# Mutations in a minibinder against a NUDIX domain protein

The target was a NUDIX domain-containing protein from Hyphomicrobiales, with the sequence: MSIGKMLNFQYAALPYRKLSGTALEVMLITSRDTGRWVIPKGWPVVGEAAWDSAAREAREEAGLVGRTGRRAVGRYHYEKLLENGSSIWCMVEVFALEVEQQLASWPERDQRLTRWFVLQEAADAVDEPELGSVIRDLPNHIAPE

The starting design was an 87-residue minibinder: QRFLGLEMSERDYRLYARLFVELFRRYYAGEGSQRELMREFARRFAEEGDAAMAENAAANFAGNLDDARSESDYERYLRRQERALAQ

This is the structural model for those sequences.
């Protein structure tokens, strides 16, 4: 792995909700390119903290509002193929978002499906193995109380 | 201040935002290919800012171009950077 190829950062929200008992669900959304299951993510914005970027992407891509942790719960890599034929490596820092509501309207509502998954099923649905591990590890980052 | 995974001076991240707004608008107006504008971003960033960051800055710019699918995306992406310039 080249250190130079690891400098393309993105920030993502891992949206979750608590069910009765200790059960968790995670919201996934479909990518606009291939329709695969992903989490809300986007590029850094000058002057915006990473966790605020994650929250904004969750609102814009999935209509989600809630409480976002300020410490990353994990990270994963993927290769982004650009329309110009080249590719770049992206490192995505992931912040947990405890969802309080999904809005009735948001910018990308008509472009993406959103769906709640049981935690393990969400981990199996994403293509990136590292993201699957981040999802499975989520309970270890959530305060018991 | 940390931006693009790097400690970046205020001058450099304002340079990023300024180039972003200019070149993003040109792309949307049909004035250059994604590859051409990515290269121009890198060149101008290297000339006016920290040259060590130029390729990464240009790659992030190109990623934004590639992700913008609609006029709504275009406006949201531009307004984010315009806000940075106003501050």
């Amino acid at each position: 792995m080249s250190i130079g190829k690891m400098l393309n950062f993105q920030y993502a929200a891992l949206p979750y909700r608590k069910l009765s008992g200790t059960a968790l669900e995670v919201m996934l959304i479909t990518s606009r390119d291939t329709g695969r299951w992903v989490i809300p993510k986007g590029w850094p914005v000058v002057g915006e903290a990473a966790w605020d970027s994650a929250a904004r992407e969750a609102r814009e891509e999935a209509g989600l509002v809630g409480r976002t942790g300020r410490r990353a719960v994990g990270r994963y890599h993927y290769e982004k193929l650009l329309e110009n034929g080249s590719s770049i490596w992206c490192m995505v820092e992931v912040f947990a978002l405890e969802v309080e509501q999904q809005l009735a309207s948001w910018p990308e509502r008509d472009q993406r499906l959103t769906r709640w998954f049981v935690l393990q099923e969400a981990a199996d649905a994403v293509d990136e193995p590292e993201l699957g591990s981040v999802i499975r590890d989520l309970p270890n980052h959530i305060a018991p109380e | 201040q940390r931006f693009l995974g790097l400690e970046m001076s205020e001058r450099d991240y304002r340079l990023y935002a300024r180039l972003f707004v200019e070149l993003f608008r040109r792309y949307y107006a049909g004035e250059g290919s994604q590859r051409e504008l990515m290269r121009e971003f890198a060149r101008r960033f290297a000339e006016e800012g920290d040259a060590a960051m130029a390729e990464n800055a240009a790659a992030n710019f190109a990623g934004n171009l590639d992700d913008a699918r609609s006029e709504s995306d275009y406006e949201r992406y531009l307004r984010r950077q315009e806000r940075a310039l106003a501050q």

All structures and binding effects described here were estimated by computation, and only experiments could confirm them.

The binder had four helices and a short pair of N-terminal strands. Its Phe3, Tyr13, Tyr16 and Ala84 gathered around the target loop running from Pro44 to Val46. Its third helix lay against target Trp43 and Lys80, while its Gln34 and Arg35 reached target Asn84. Charged residues in and just before the fourth helix paired with target Arg32, Asp33, Glu57, Glu60 and Glu108. Each candidate carried mutations in the binder and was compared with the baseline, the best design up to that point.

1. With tyrosine in place of Gly5 and tryptophan in place of Leu6, the modelled interface deteriorated. Both rings found partners where there had been little contact: Tyr5 lay against target Tyr11 and hydrogen-bonded to target Glu93, and Trp6 met target Phe9 and Pro44. However, binder Phe3 lost its hold on target Pro44, Val45 and Val46, which may have outweighed those gains.

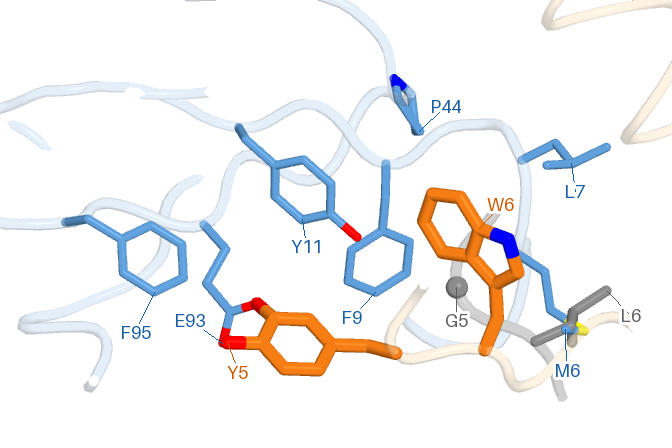
Tyr5 and Trp6 near target Phe9, Tyr11, Pro44 and Glu93, with the old binder laid onto the new pose; old side chains are gray, new ones orange and target residues blue. Throughout, dashed lines are the polar contacts of just the one model drawn; the text goes by what most predictions agree on, which may be fewer bonds.

2. Tyrosine in place of Asp66, with glutamate in place of Arg76, was expected to hurt greatly. Asp66 had formed a salt bridge with target Lys80, and Arg76 had done so with target Glu60 and Glu108. The candidate could not be placed reliably, plausibly because one mutation removed a charge pair and the other brought acid toward acid.

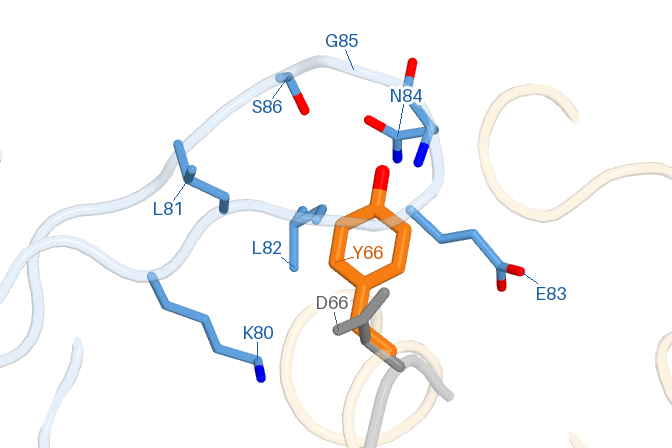
Tyrosine in place of Asp66, laid onto the earlier pose beside target Lys80, Leu82 and Glu83.

3. For leucine in place of Arg35 and threonine in place of Ser70, the predicted effect was positive. Leu35 gave up arginine's hydrogen bond to the backbone of target Asn84 but still rested against that residue, and Thr70 just reached target Gln111. These small changes did not clearly explain the gain. The candidate became the baseline.

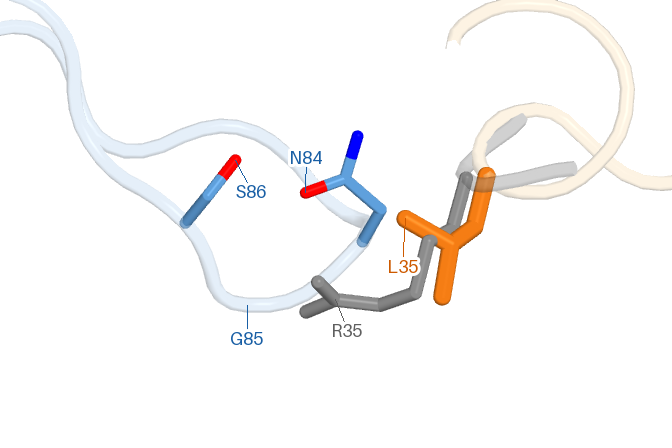
Leucine in place of Arg35, beside target Asn84, Gly85 and Ser86.

4. Leucine in place of Gly5 and valine in place of Ala59 were predicted to diminish binding. Val59, in the third helix, made fuller contact with target Ile88. Leu5 settled against target Pro44, but binder Phe3 lost that same partner. As in candidate 1, a side chain at this loop glycine may have disturbed Phe3.

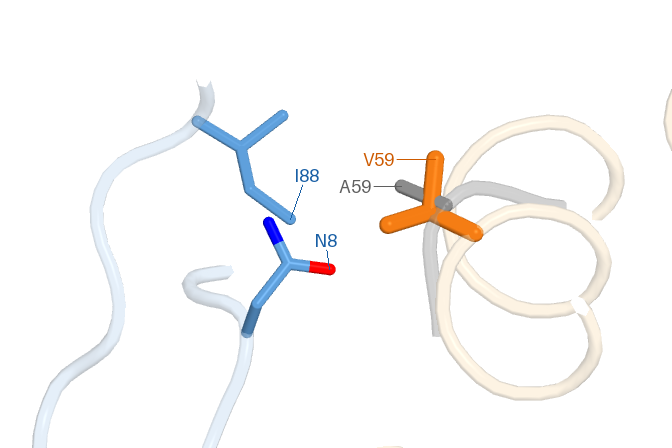
Valine in place of Ala59, near target Asn8 and Ile88.

5. Glutamate in place of Tyr27, together with tryptophan in place of Asn56, made the design far less likely to bind, by the model. Asn56 had hydrogen-bonded to target Asn8 and the backbone of target Met6 and Leu7, a network that a bulky indole could hardly reproduce. Tyr27 had grazed target Glu83, which might repel a glutamate. No dependable pose emerged to test either explanation.

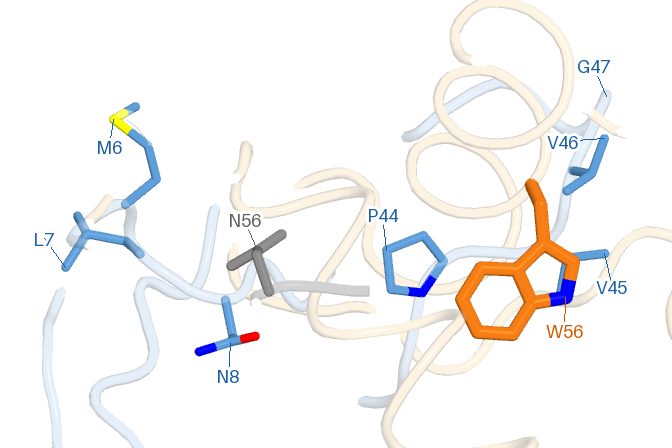
Tryptophan in place of Asn56, laid onto the earlier pose near target Met6, Leu7 and Asn8.

6. The predicted effect of tyrosine in place of Gln34 and methionine in place of Gln81 was strongly negative. The amide of Gln34, in the second helix, had hydrogen-bonded to target Asn84, whereas Gln81 had only skimmed the target's Pro44 to Val46 loop. Losing the amide was a plausible cause, but the candidate's position was too uncertain to tell.

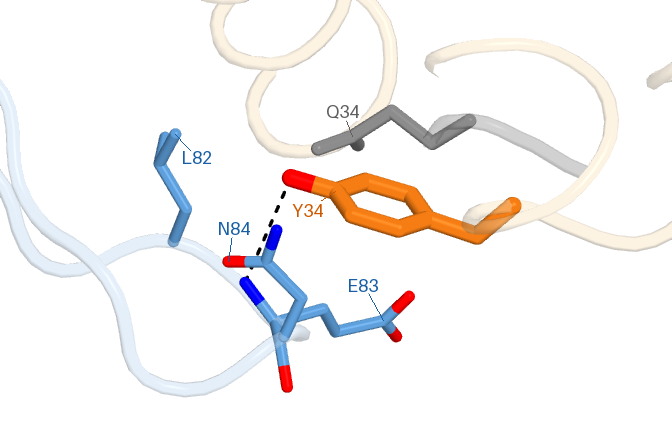
Tyrosine in place of Gln34, near target Leu82, Glu83 and Asn84.

7. With aspartate in place of Glu55 and valine in place of Ala62, the design was less likely to bind, by the model. The new third-helix residues only brushed target Met6 and Leu82, respectively, while binder Gln34 and Leu35 both let go of target Asn84. Branched valine may have crowded that loop, and both new residues suit a helix less well than the old ones.

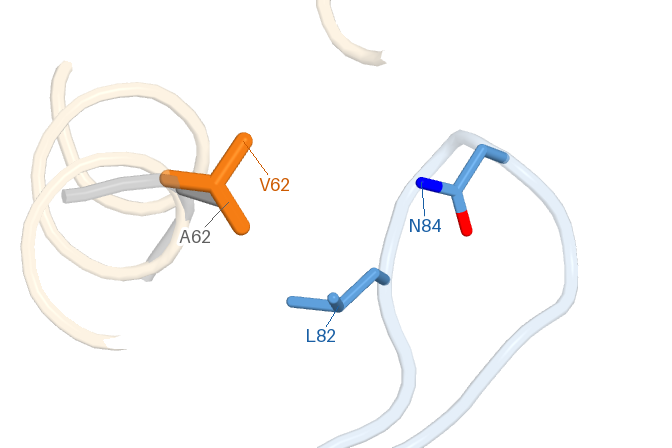
Valine in place of Ala62, near target Leu82 and Asn84.

8. When tyrosine was put in place of both Asp66 and Gln81, the modelled interface deteriorated sharply. Tyr81 lay against target Val45 and Val46 and hydrogen-bonded to the backbone of target Pro44. Tyr66, however, scarcely met target Lys80, Leu82 and Glu83, which aspartate had engaged closely. Binder Gln34 and Ala84 also lost their contacts. Together with candidate 2, this suggested that a rigid ring fitted position 66 poorly.

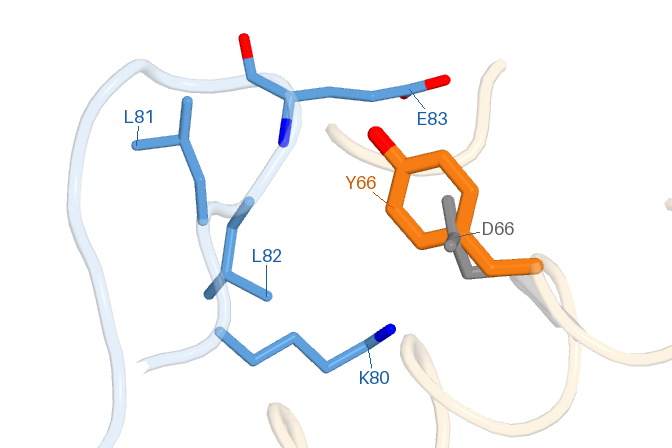
Tyrosine in place of Asp66, beside target Lys80, Leu82 and Glu83.

9. Methionine in place of Phe3 and tyrosine in place of Arg76 were predicted to diminish binding severely. Phe3 had covered the target's nonpolar Pro44 to Val46 stretch, and Arg76 had bridged target Glu60 and Glu108, whose charges tyrosine could not balance. The model found no convincing arrangement, and either loss might have been responsible.

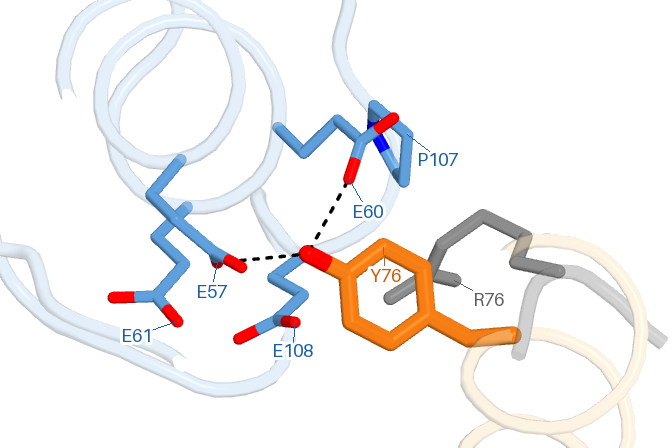
Tyrosine in place of Arg76, near target Glu60, Pro107 and Glu108.

10. Phenylalanine in place of Leu4 and methionine in place of Asp66 left predicted binding about the same. The binder shifted, with Phe4 against target His77 and Met91, and Met66 against target Glu83. The salt bridge from position 66 disappeared, as did packing by binder Gln34 and Asn60, but binder Leu6, Tyr13 and Arg14 gained contacts. Asp66 thus seemed replaceable when there was compensation elsewhere. The baseline was retained.

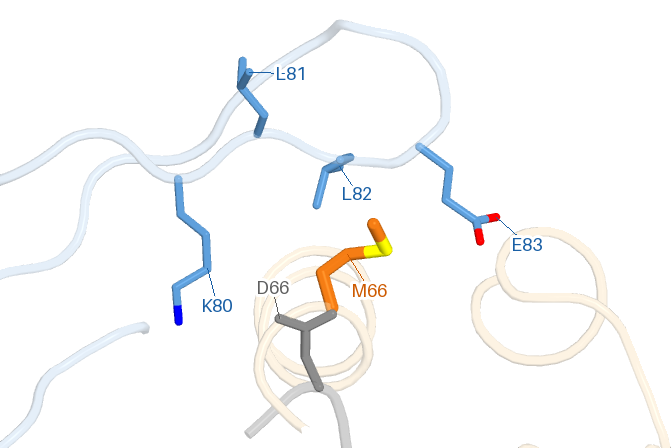
Methionine in place of Asp66, beside target Lys80, Leu82 and Glu83.

11. The predicted effect was essentially neutral for tyrosine in place of Arg2 and serine in place of Glu55. Arg2, in the first strand, had only grazed target Phe9 and Tyr11, and neither Glu55 nor the new residues held a lasting contact. Both positions appeared peripheral, and neither mutation was kept.

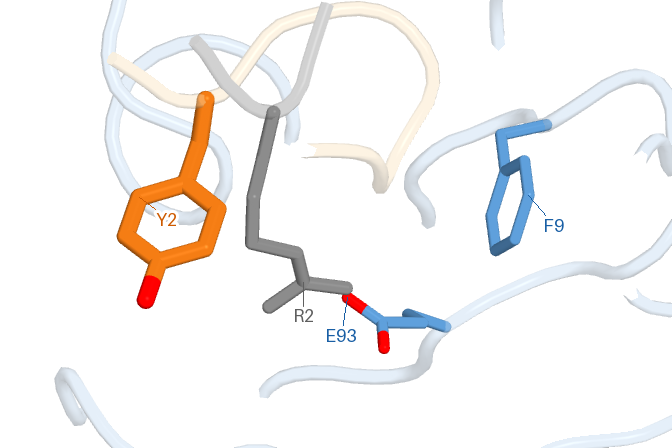
Tyrosine in place of Arg2, with target Phe9 and Glu93.

12. Alanine in place of both Leu35 and Asn56 was expected to hurt. Ala35 no longer reached target Asn84, and neighbouring binder Gln34 lost its hold there too. Ala56, a methyl group where an amide had been, gave up the hydrogen bonds to target Met6, Leu7 and Asn8. Both truncations removed contacts without supplying replacements.

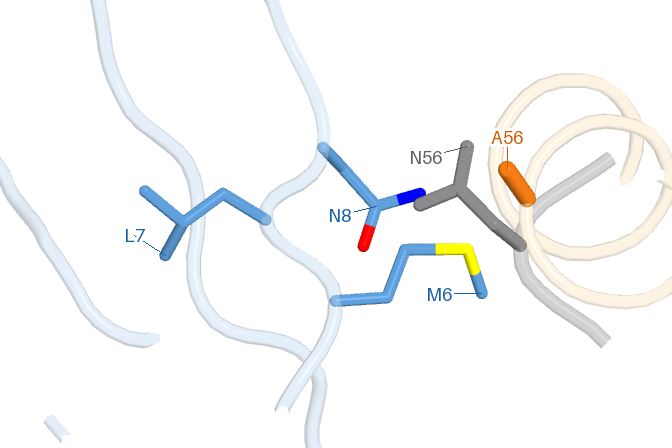
Alanine in place of Asn56, near target Met6, Leu7 and Asn8.

13. With arginine in place of Tyr13 and glutamate in place of Asp73, the modelled interface was neither better nor worse. Arg13 still lay against target Val46, presumably through its aliphatic stem. Glu73 kept the salt bridge to target Arg32 and added a hydrogen bond to target Gln111, but remained near the like charge of target Glu108. The main interactions were conserved, and the baseline stood.

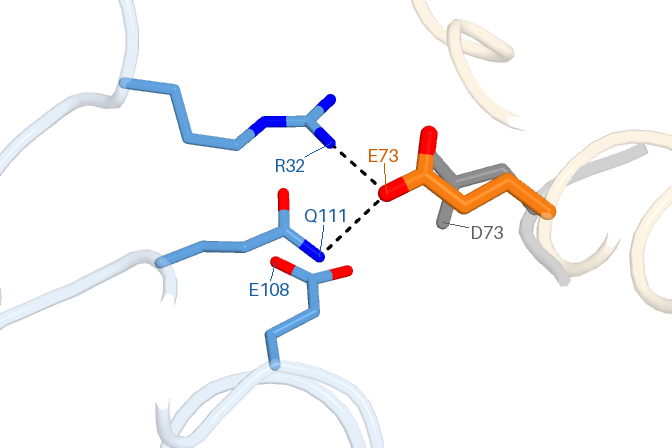
Glutamate in place of Asp73, among target Arg32, Glu108 and Gln111.

14. Isoleucine in place of Arg69 and histidine in place of Gln81 were predicted to boost binding. Ile69 lay against target Arg32, as the arginine had. His81, in the fourth helix, turned a glancing contact into steady packing on target Val45. A compact ring on this nonpolar surface was the likelier source of the gain, though the two mutations were not separated. Both entered the baseline.

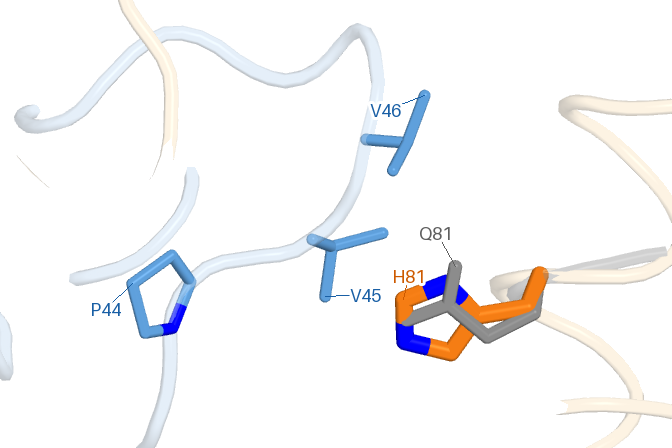
Histidine in place of Gln81, beside target Pro44, Val45 and Val46.

15. Valine in place of Leu35, combined with glutamine in place of Arg80, had a large negative predicted effect. Gln80 still touched target Val45 but lacked arginine's salt bridges to target Glu57 and Glu60. Those had probably more than repaid the repulsion from nearby target Arg56. Val35 stayed against target Asn84, although binder Gln34 lost that partner and binder Asp66 lost its hydrogen bond to the backbone of target Glu83.

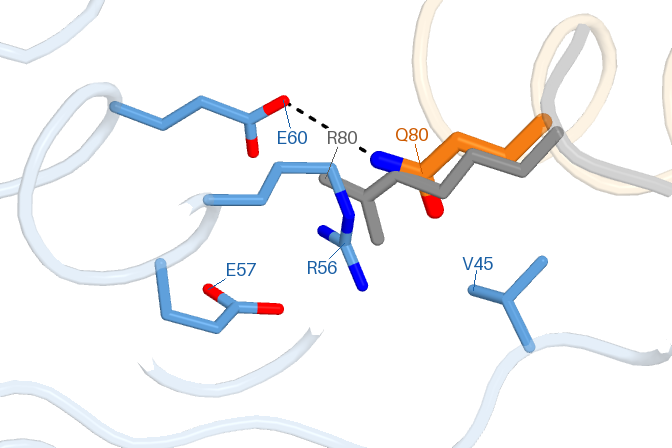
Glutamine in place of Arg80, near target Val45, Arg56, Glu57 and Glu60.

16. Phenylalanine in place of Asn60 and asparagine in place of Thr70 were expected to hurt considerably. Asn60, in the third helix, had rested on target Trp43 and hydrogen-bonded to target Asn8. Phe60 lost that bond but spread across target Asn8, Phe9, Trp43 and Pro44, while Asn70 gained a hydrogen bond to target Gln111. The contacts alone did not explain so large a decline, though the ring may have been too bulky for the site.

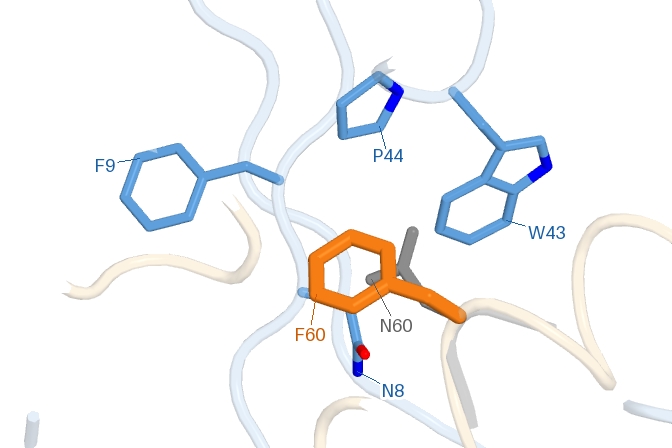
Phenylalanine in place of Asn60, among target Asn8, Phe9, Trp43 and Pro44.

17. With methionine in place of Tyr13 and arginine in place of Ile69, the modelled interface improved. Met13 preserved the nonpolar contact with target Val46. The restored Arg69 lay along target Arg32 and also formed a salt bridge with target Asp33, which isoleucine could not do. That charge pair may have supplied the gain, although Met13 could have contributed. This candidate became the baseline.

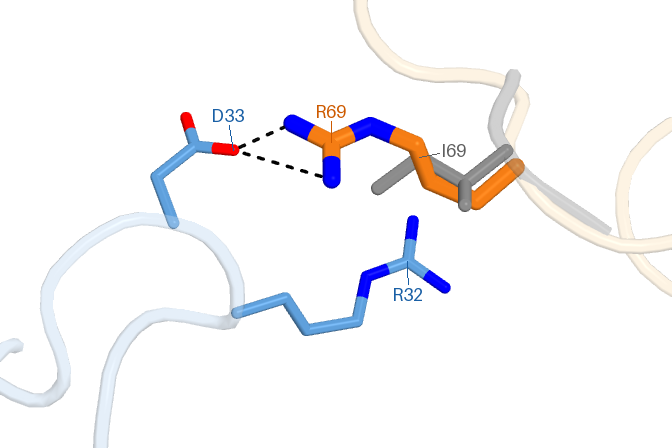
Arginine in place of Ile69, beside target Arg32 and Asp33.

18. Glutamate in place of Phe3 and serine in place of Arg69 made binding less likely, by the model. Glu3 met target Phe9 instead of the Pro44 to Val46 stretch, a nonpolar surface ill suited to a carboxylate. The short Ser69 hardly reached target Arg32 and lost the salt bridge to target Asp33.

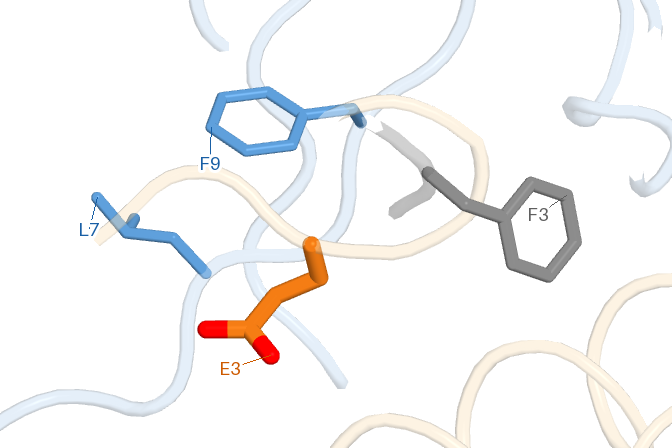
Glutamate in place of Phe3, near target Leu7 and Phe9, with the old binder laid onto the new pose.

19. For phenylalanine in place of Arg2 and leucine in place of Phe3, the predicted effect was negative. Neither new residue kept a steady contact with the target, and binder His81 came away from target Val45. Since an aromatic residue at position 2 had been tolerated in candidate 11, the loss of the Phe3 ring was the more probable cause. Hydrophobicity alone seemed insufficient there.

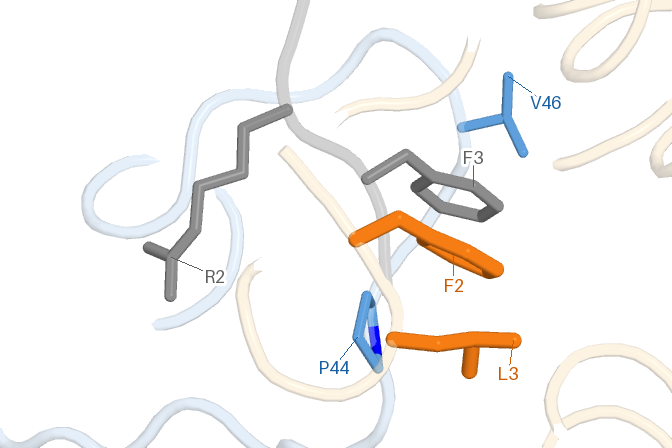
Leucine in place of Phe3 and phenylalanine in place of Arg2, near target Pro44 and Val46, with the old binder laid onto the new pose.

The best design overall was candidate 17, which carried Met13, Leu35, Thr70 and His81 as its differences from the start. It was predicted to bind far better than the starting design, with a confidently modelled interface. Its sequence was: QRFLGLEMSERDMRLYARLFVELFRRYYAGEGSQLELMREFARRFAEEGDAAMAENAAANFAGNLDDARTESDYERYLRRHERALAQ

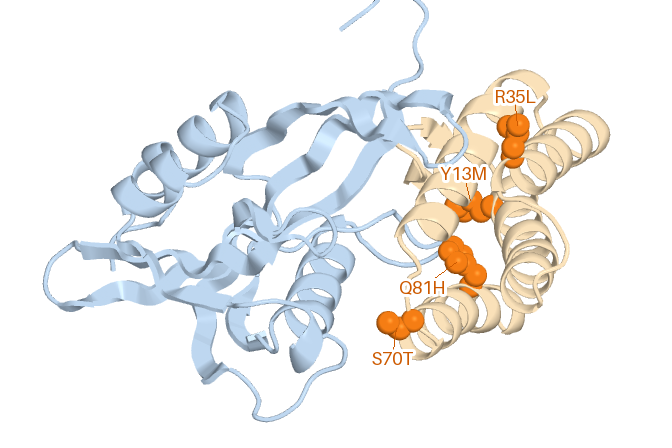
The whole final complex, with the target pale blue, the binder pale orange and the side chains that differ from the start as orange spheres.

The mutations came in pairs, so preferences at single positions remain inferences. Against the target's Pro44 to Val46 loop, the predictions favor phenylalanine at binder position 3, histidine at 81 and a side chain with nonpolar length, such as methionine, at 13. Near target Asn8, Trp43 and Asn84, they favor the amides of binder Asn56, Asn60 and Gln34, with leucine at 35. The target's charged surface appears to call for complementary charges: binder Arg76 and Arg80 facing target Glu57, Glu60 and Glu108, binder Arg69 facing target Asp33, and acidic residues at binder positions 66, 67 and 73 facing target Lys80 and Arg32, with some latitude at 66. The predictions argue against large rings at positions 34, 56, 60 and 66, against removing the positive charge at 76 or 80, and against added bulk at Gly5 that wins new contacts at the expense of Phe3.